How does a protein get a grip on a surface made of strands, helices and loops, where greasy side chains lie among charged ones? Every polar group it covers gives up water and needs a new partner, and every nonpolar patch needs a neighbour of the right shape. That was the problem posed by this site on arsenate reductase from Uliginosibacterium sp., and the binder was a nanobody of 125 residues. Everything I describe, structures and binding outcomes alike, came from computation, and none of it was measured.

Here is the target: MAMTTIYGIKNCDTMRKAFSWLDARRQSYTFIDFKKSPPSRQLLEEWLGRASWQQLINSKGTTWRKLPESDKLGLNSESACQLMLAHPSLIKRPILASGKAFVIGFDQAAYLSIFGDEDA

And here is the starting nanobody: EVQLQASGGGFVQPGGSLRLSCAASGYIFGYNVMGWFRQAPGKEREFVSAIFDFKRTATYYADSVKGRFTISRDNSKNTVYLQMNSLRAEDTATYYCAPTNVIVSDGGIAYADYWGQGTQVTVSS

This is the structural model for those sequences.
């Protein structure tokens, strides 16, 4: 059985949708709340090895808009990692890691393929 | 390192059909998602379709191609196909395929590099 971890911030609509989807299908998972357990540099480096920072950062939210323009200029993998360390709310959510799968945001087709109906 | 070769492109009139193929060379057994992407001259590369093959097969389509394109997989040949029907001029692009285990749900899947040159689809009257 592959371990499933879902990351994010508890009071978010997309998180609620993901939890409801998983619970309705009786899937086991560990939730890591960024407010209680901010991501380590090692975790973010691991994620940046799998996805680009543009895929990981929510550039359409309030936290992004409040950043000084100098912090947003000329971003690369390293400086984006620093931003996410300083501001975990920049990270898109949910993030689901299950076996080899890494899903950024809530995607029903992906979740259906990953979990199926086998353990109902 | 995985190399993927898209093939099956060509010239077709509006309303016509083409079937693209994506075959792997090298090691691909670590990937459960195959995505099709396209890039028209002077435009950013955009997501077209993906097939997810974890515990069960699922498919996803960009809104611009939904209902016209069908992605499928032939496991016996380790090949993914994109059947493109009702083609329009705006479908003209170079089409690429890429394997991944990373899925982004916001409708505009951005991903890292692909390998190979892709295959040209030209739709013109």
């Amino acid at each position: 059985m592959a371990m499933t971890t879902i990351y994010g911030i508890k009071n978010c609509d997309t998180m609620r949708k993901a939890f409801s989807w998983l619970d309705a299908r009786r899937q086991s998972y560990t939730f890591i709340d960024f407010k209680k357990s901010p991501p380590s540099r090692q975790l973010l480096e691991e994620w940046l090895g799998r996805a680009s920072w543009q895929q990981l950062i929510n550039s359409k939210g309030t936290t992004w808009r409040k950043l000084p323009e100098s912090d947003k200029l000329g971003l690369n993998s390293e400086s984006a990692c620093q931003l996410m360390l300083a501001h975990p709310s920049l990270i898109k959510r949910p993030i689901l890691a299950s076996g080899k799968a890494f899903v950024i945001g809530f995607d029903q087709a992906a979740y259906l393929s990953i979990f199926g109906d086998e353990d109902a | 390192e995985v190399q993927l070769q898209a093939s099956g492109g060509g010239f077709v009139q509006p309303g016509g059909s083409l079937r693209l193929s994506c075959a792997a060379s090298g090691y691909i057994f670590g990937y459960n998602v195959m995505g099709w992407f396209r890039q028209a001259p002077g435009k950013e590369r955009e997501f077209v379709s993906a097939i997810f093959d974890f515990k069960r097969t699922a498919t996803y389509y960009a809104d611009s191609v939904k209902g016209r394109f069908t992605i499928s997989r032939d496991n016996s040949k380790n090949t993914v196909y994109l059947q493109m029907n009702s083609l329009r001029a705006e479908d003209t692009a170079t089409y690429y395929c890429a394997p991944t285990n990373v899925i982004v749900s916001d409708g505009g899947i951005a991903y890292a590099d692909y390998w190979g040159q892709g295959t040209q689809v030209t739709v013109s009257s």

I number residues sequentially along each chain, without an antibody numbering scheme. In the starting model, the binder's CDR3 loop ran beside a target strand, its residues 101 to 105 making backbone hydrogen bonds with target Phe102 and Ile104. CDR2 lay against the helix carrying target Ala109, Ala110, Ser113 and Ile114. A script chose the substitutions, always in the binder, and each mutant was built on and compared with the best design so far, which I call the baseline.

We began with Phe52Asn and Phe54Leu, which, judged against the target, gave a large loss in predicted affinity. The original rings had covered target Ala109 and Ala110, and Ala101, Ser113 and Ile114, respectively. The mutant could not be placed with confidence, so I can only suspect that too much nonpolar cover had gone.

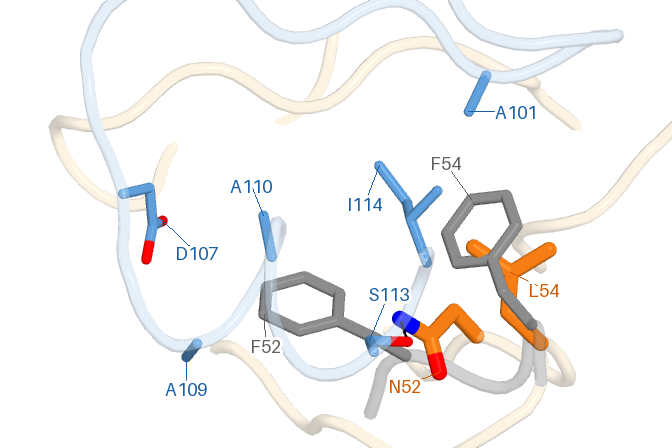
Phe52Asn and Phe54Leu near target Ala109, Ala110, Ser113 and Ile114, with old side chains in gray, new ones in orange and target residues in blue. In every panel, a dashed line is a polar contact in that particular model; some don't hold up in repeat predictions, and the text doesn't count them.

When we introduced Ser105His with Tyr111Gly, we saw tighter predicted binding. Like the serine, the histidine paired its backbone with target Ile104 and lay against Gly105 and Asp107. It also reached target Phe106, packing on it and hydrogen bonding to its backbone, and it bonded to Asp107. Position 111 only grazed target Gln55 before and after. A polar ring plausibly suited this mixed patch, though the substitutions were not separated. This pair became the baseline.

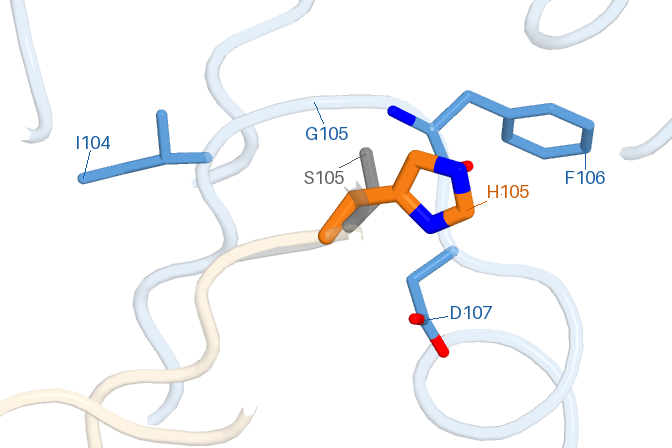
Ser105His beside target Ile104, Gly105, Phe106 and Asp107.

For binding to the target, Phe29Glu with Ile103Met was predicted to be detrimental. The methionine kept the isoleucine's contacts and added target Ala101, but the binder's His105 lost its bond to Asp107, and position 29 lost its faint touch on target Lys100. Perhaps a flexible chain supported the strand less well than a branched one.

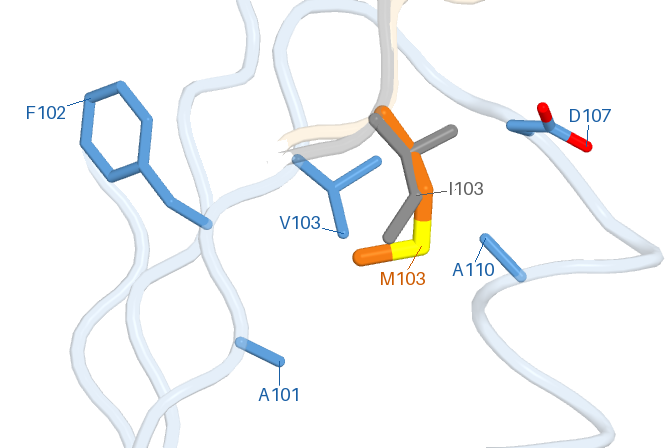
Ile103Met among target Ala101, Phe102, Val103 and Ala110.

With Asn101Leu and Val104Thr applied to the binder, predicted binding went down sharply. Leucine preserved the backbone bond to target Phe102 but no longer packed on Lys100, while threonine stayed on target Ile104 and left Gln55. Threonine has nearly the shape of valine, so the cost may have included putting a hydroxyl beside a hydrocarbon.

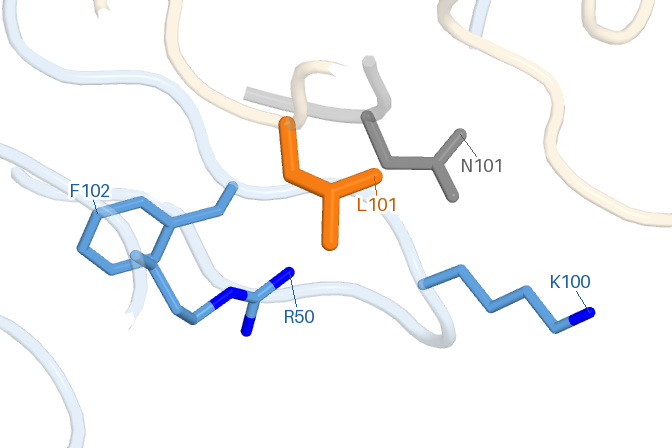
Asn101Leu with target Arg50, Lys100 and Phe102.

The mutant carrying Phe52Ile and Phe54Gly showed a loss in predicted affinity. Where Phe52 had spanned target Ala109, Ala110 and Ser113, isoleucine reached only Ala110. Glycine gave up the packing on target Ala101, Ser113 and Ile114, and the binder's Arg56 lost its backbone pairing with Ser113. Together, the smaller residues apparently left the helix too bare.

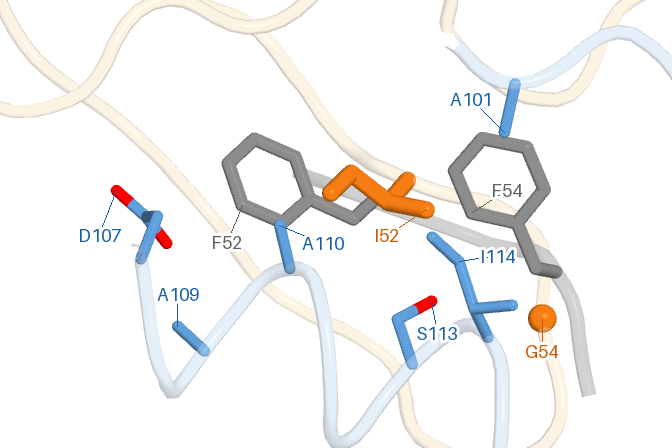
Phe52Ile and Phe54Gly facing target Ala101, Ala109, Ala110, Ser113 and Ile114.

On introducing Phe52Arg and Val102Leu, we saw much looser predicted binding. No reliable pose emerged, so there were no new contacts to read. Arginine would have brought a charge to the target's helical alanines, and leucine more length where valine had fitted against target Arg50 and Phe102. Either could have been the trouble.

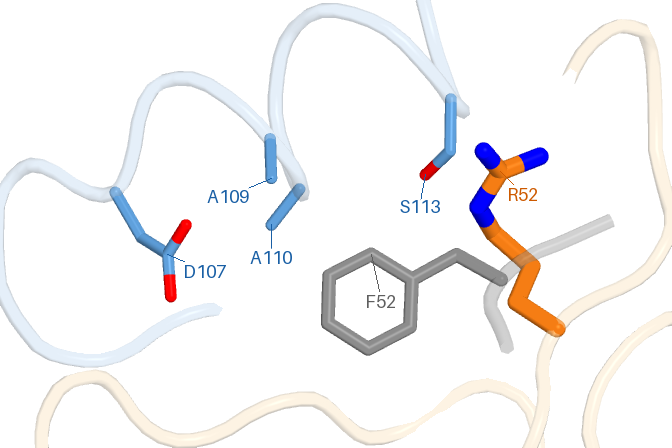
Phe52Arg near target Asp107, Ala109, Ala110 and Ser113.

The combination of Val102Trp, Val104Thr and His105Trp was strongly detrimental to modelled binding. All the original residues belonged to the stretch lying along the target strand, and without them the binder's position was uncertain. My guess is that the bulky indoles left too little room for the backbones to meet.

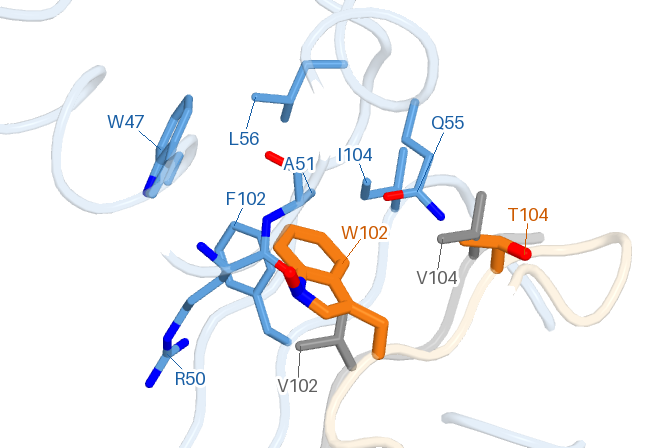
Val102Trp and Val104Thr with target Trp47, Arg50, Gln55, Phe102 and Ile104.

When Asn101Asp and His105Asn were applied, predicted binding fell a long way. The aspartate gained a salt bridge with target Arg50 but stopped packing on Lys100. Asn105 kept its bonds to the target backbone, yet lost the packing on Phe106 and the bond to Asp107. Notice that a new salt bridge did not guarantee a gain, perhaps because a charge is costly to strip of water.

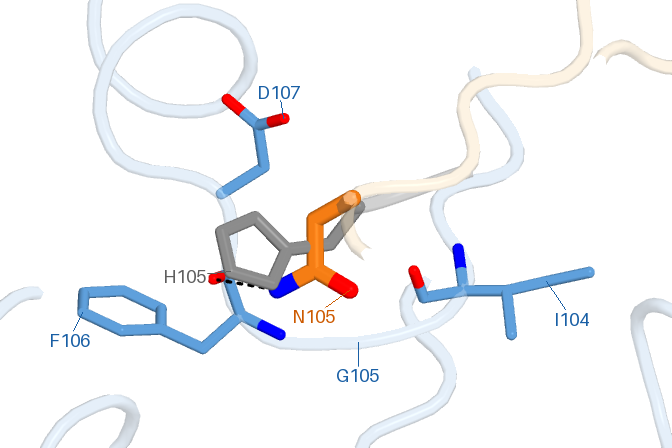
His105Asn beside target Ile104, Gly105, Phe106 and Asp107.

Next came Phe52Leu, Phe54Gly and Ala110Pro, and a loss in predicted affinity. Leucine held target Ala110 and Ser113 but not Ala109, and glycine hardly reached Ser113. In CDR3, the proline packed on target Gln55, which the alanine had only brushed. That apparently did not make up for the thinner cover on the helix.

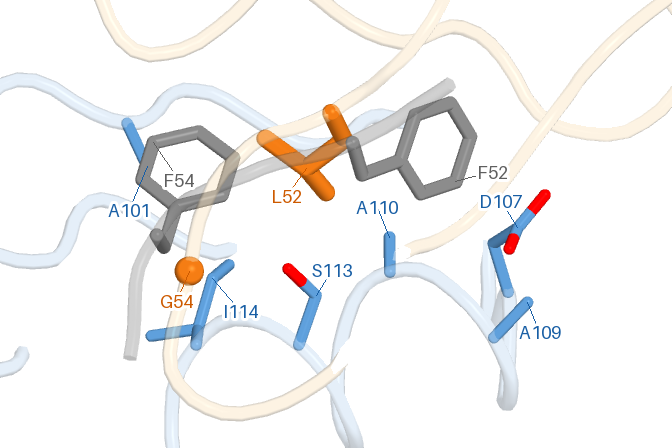
Phe52Leu and Phe54Gly facing target Ala101, Ala109, Ala110, Ser113 and Ile114.

When we put in Phe29Val and Asn101Val, we saw looser predicted binding. Val29 gained a backbone hydrogen bond with target Lys100. Val101, however, traded the asparagine's Lys100 packing and backbone bond to target Phe102 for simple packing on Phe102. The binder's Phe52 and His105 also lost contacts, so the disturbance seemed to spread beyond the end of the strand.

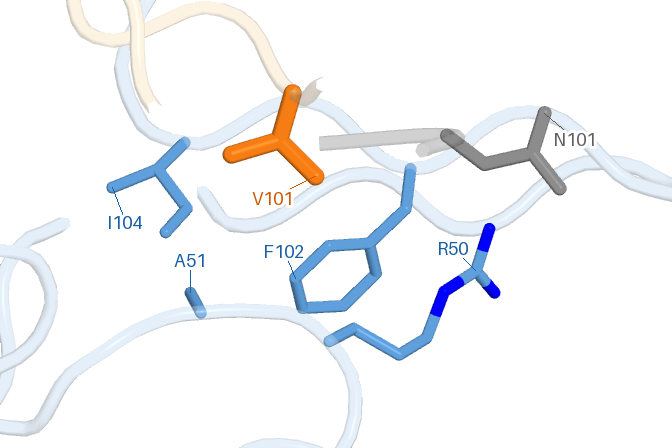
Asn101Val with target Arg50, Ala51, Phe102 and Ile104, the old binder laid onto the new pose.

For target binding, Asp53Met, Lys55Tyr and Thr59Ala together were predicted to be very detrimental. Lys55 had paired its backbone with target Ser113 and packed on Ile114 and Phe115, whereas tyrosine made no lasting contact. Positions 53 and 59 had offered little or nothing directly, but the binder's Phe54 now let go of target Ala101 and Ser113. I read this as CDR2 coming away from the helix.

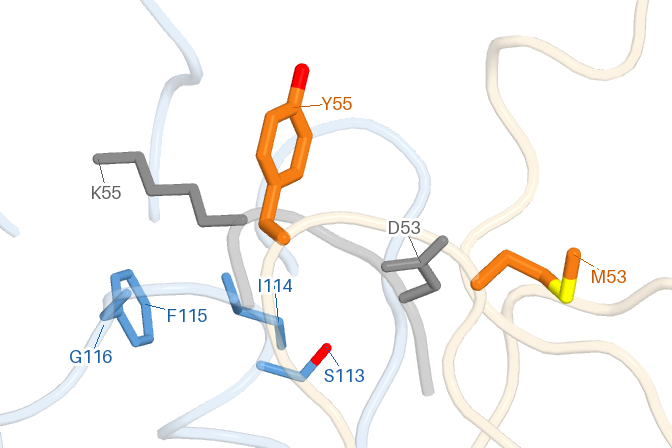
Lys55Tyr and Asp53Met near target Ser113, Ile114, Phe115 and Gly116.

With Arg56His and His105Val applied, predicted binding stayed about flat, and the baseline was retained. His56 kept the bonds to target Ser113 and exchanged the salt bridge with Asp117 for a hydrogen bond to its backbone. Val105 lost the bonds to target Phe106 and Asp107 but preserved the packing and the strand pairing. Unless the substitutions offset each other, fit mattered more here than those polar extras.

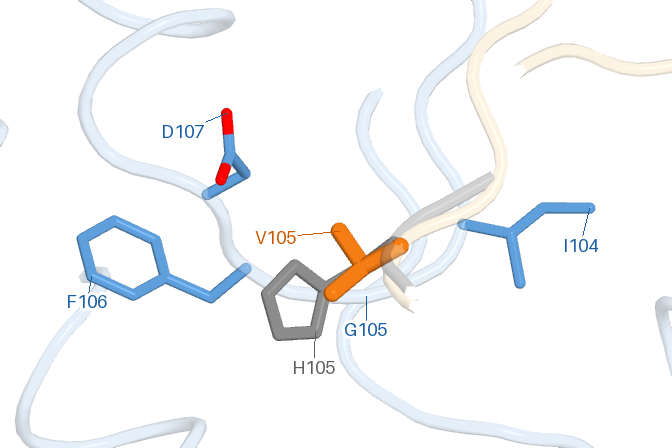
His105Val beside target Ile104, Gly105, Phe106 and Asp107.

The mutant with Phe29Ala and Ile103Leu gave a loss in predicted affinity. Alanine lacked the ring's slight contact with target Lys100. Leucine maintained the backbone bonds but moved its packing from target Val103 to Asp107, still touching Ala110. Isoleucine branches next to the backbone, which favours a strand, and that may be an advantage it had over both leucine and methionine, although position 29 changed each time too.

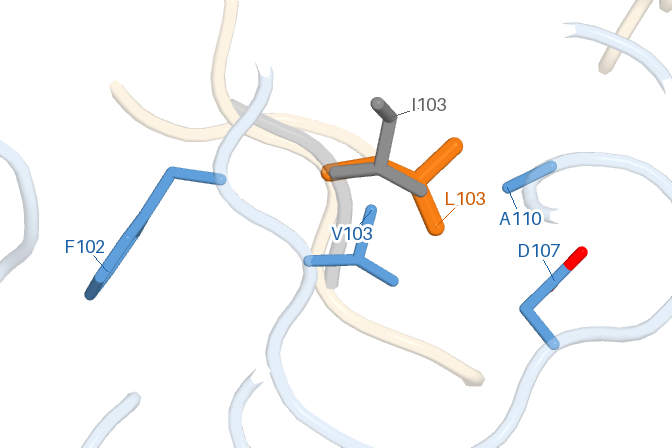
Ile103Leu among target Phe102, Val103, Asp107 and Ala110.

When we introduced Phe54Pro and Val104Leu, we saw far looser predicted binding, with no trustworthy pose. Proline restricts the backbone and has no amide hydrogen, at a position whose backbone had bonded to target Ser113. Leucine might have crowded target Gln55 and Ile104, where valine had sat. Both explanations remain conjecture.

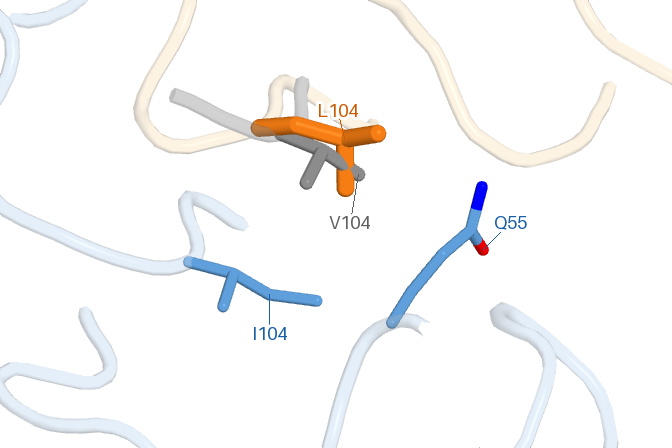
Val104Leu with target Gln55 and Ile104.

For binding to the target, Phe54Gly with Ala110Gly was predicted to be beneficial. Gly54 scarcely met target Ser113, but the binder's Phe52 moved its packing from Ala109 to Ile114, which the lost ring had covered. The binder's framework Tyr60 bonded to target Asp107, and Gly110, like the alanine, only skimmed target Arg50 and Gln55. The earlier mutants with Gly54 had also replaced Phe52, so I infer that one ring could be spared provided Phe52 stayed. Added flexibility in CDR3 may also have helped. This became the baseline.

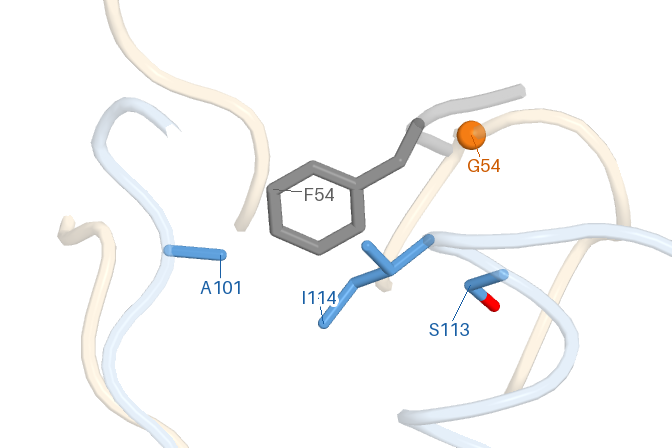
Phe54Gly facing target Ala101, Ser113 and Ile114.

When Phe52Ile and Gly110Gln were applied to that binder, predicted binding dropped steeply. Isoleucine held target Ala110 and Ser113 but gave up Ile114. The glutamine packed on and bonded to target Gln55, yet its neighbours lost their backbone hydrogen bonds, Ile109 with Gln55 and Gly111 with target Arg50. The new side chain may have bought its own contact by displacing the loop.

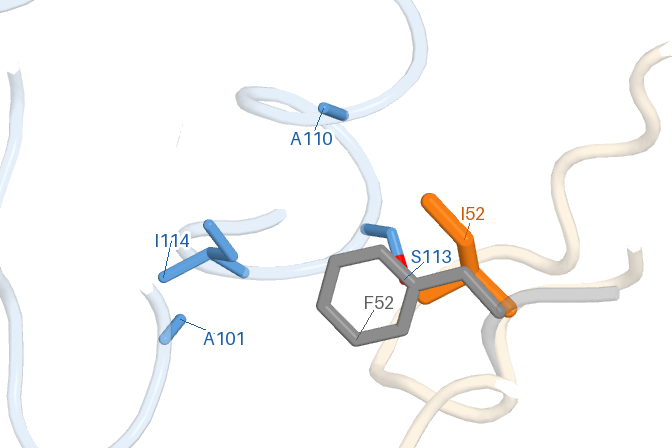
Phe52Ile near target Ala101, Ala110, Ser113 and Ile114.

The mutant combining Asn32Met, Thr100Ser and Gly111Leu showed a gain in predicted affinity. Positions 32 and 100 had no persistent target contact before or after. Leu111 kept the glycine's backbone bond with target Arg50 and added packing on Arg50, Ala51 and Ser52, while the binder's Gly54 gained a backbone bond to Ser113. Covering that extra surface is the most visible explanation, though the other substitutions could have helped shape the loops. All three entered the baseline.

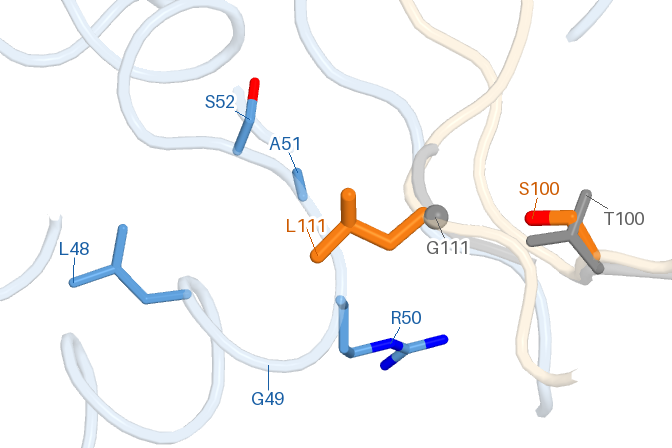
Gly111Leu and Thr100Ser with target Leu48, Gly49, Arg50, Ala51 and Ser52.

On introducing Val102Phe and Ile103Leu, we saw much looser predicted binding. The original pair had packed on target Arg50, Phe102, Val103, Asp107 and Ala110, and the mutant had no dependable placement. Losing the branching next to the backbone while adding bulk plausibly upset the strand pairing.

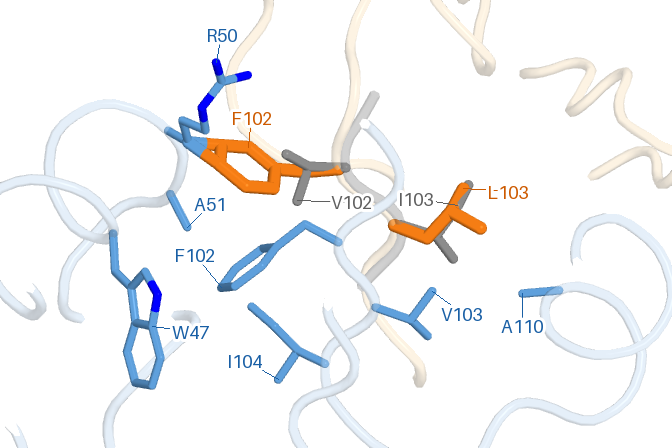
Val102Phe and Ile103Leu among target Arg50, Phe102, Val103, Ile104 and Ala110.

So the best design carried Asn32Met, Phe54Gly, Thr100Ser, Ser105His, Ala110Gly and Leu111 in place of the original tyrosine. Its predicted binding was far better than the start's, and its interface was modelled with confidence.

Here is its sequence: EVQLQASGGGFVQPGGSLRLSCAASGYIFGYMVMGWFRQAPGKEREFVSAIFDGKRTATYYADSVKGRFTISRDNSKNTVYLQMNSLRAEDTATYYCAPSNVIVHDGGIGLADYWGQGTQVTVSS

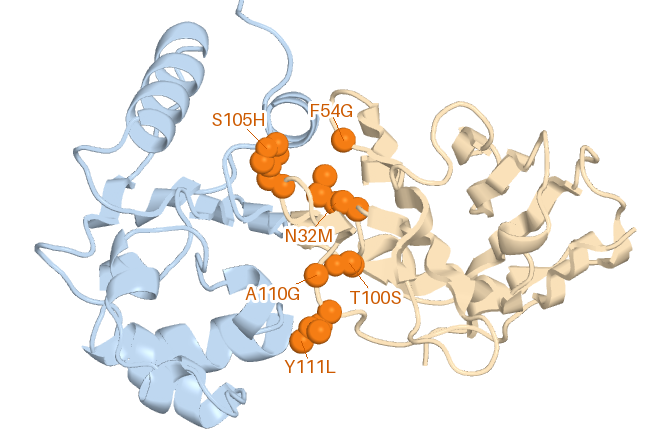
The whole final complex, with the target pale blue, the binder pale orange and the side chains that differ from the start as orange spheres.

What, then, does this target want? Remembering that the substitutions always came in groups, the predictions favoured a CDR3 strand paired with the backbone of target Phe102 and Ile104. That meant a small, neutral, polar Asn101 beside target Lys100, followed by the compact, branched Val102, Ile103 and Val104. At binder position 105 they favoured a side chain that packed on target Phe106, with histidine retained and valine apparently tolerated. Further along, they favoured glycine at 110 and leucine at 111, lying against target Arg50, Ala51 and Ser52.

On the target helix, the predictions favoured an aromatic Phe52 over Ala110, Ser113 and Ile114, with room for glycine at binder position 54. The binder's Lys55 and Arg56 held target Ser113 through backbone hydrogen bonds, though the salt bridge to Asp117 looked dispensable, and its Tyr60 supplied a partner for target Asp107. The things to avoid, on these predictions, were replacing Phe52 or Asn101, putting longer, bulkier or more polar residues at 102 to 104, and accepting a new side-chain contact at the price of the backbone bonds around it.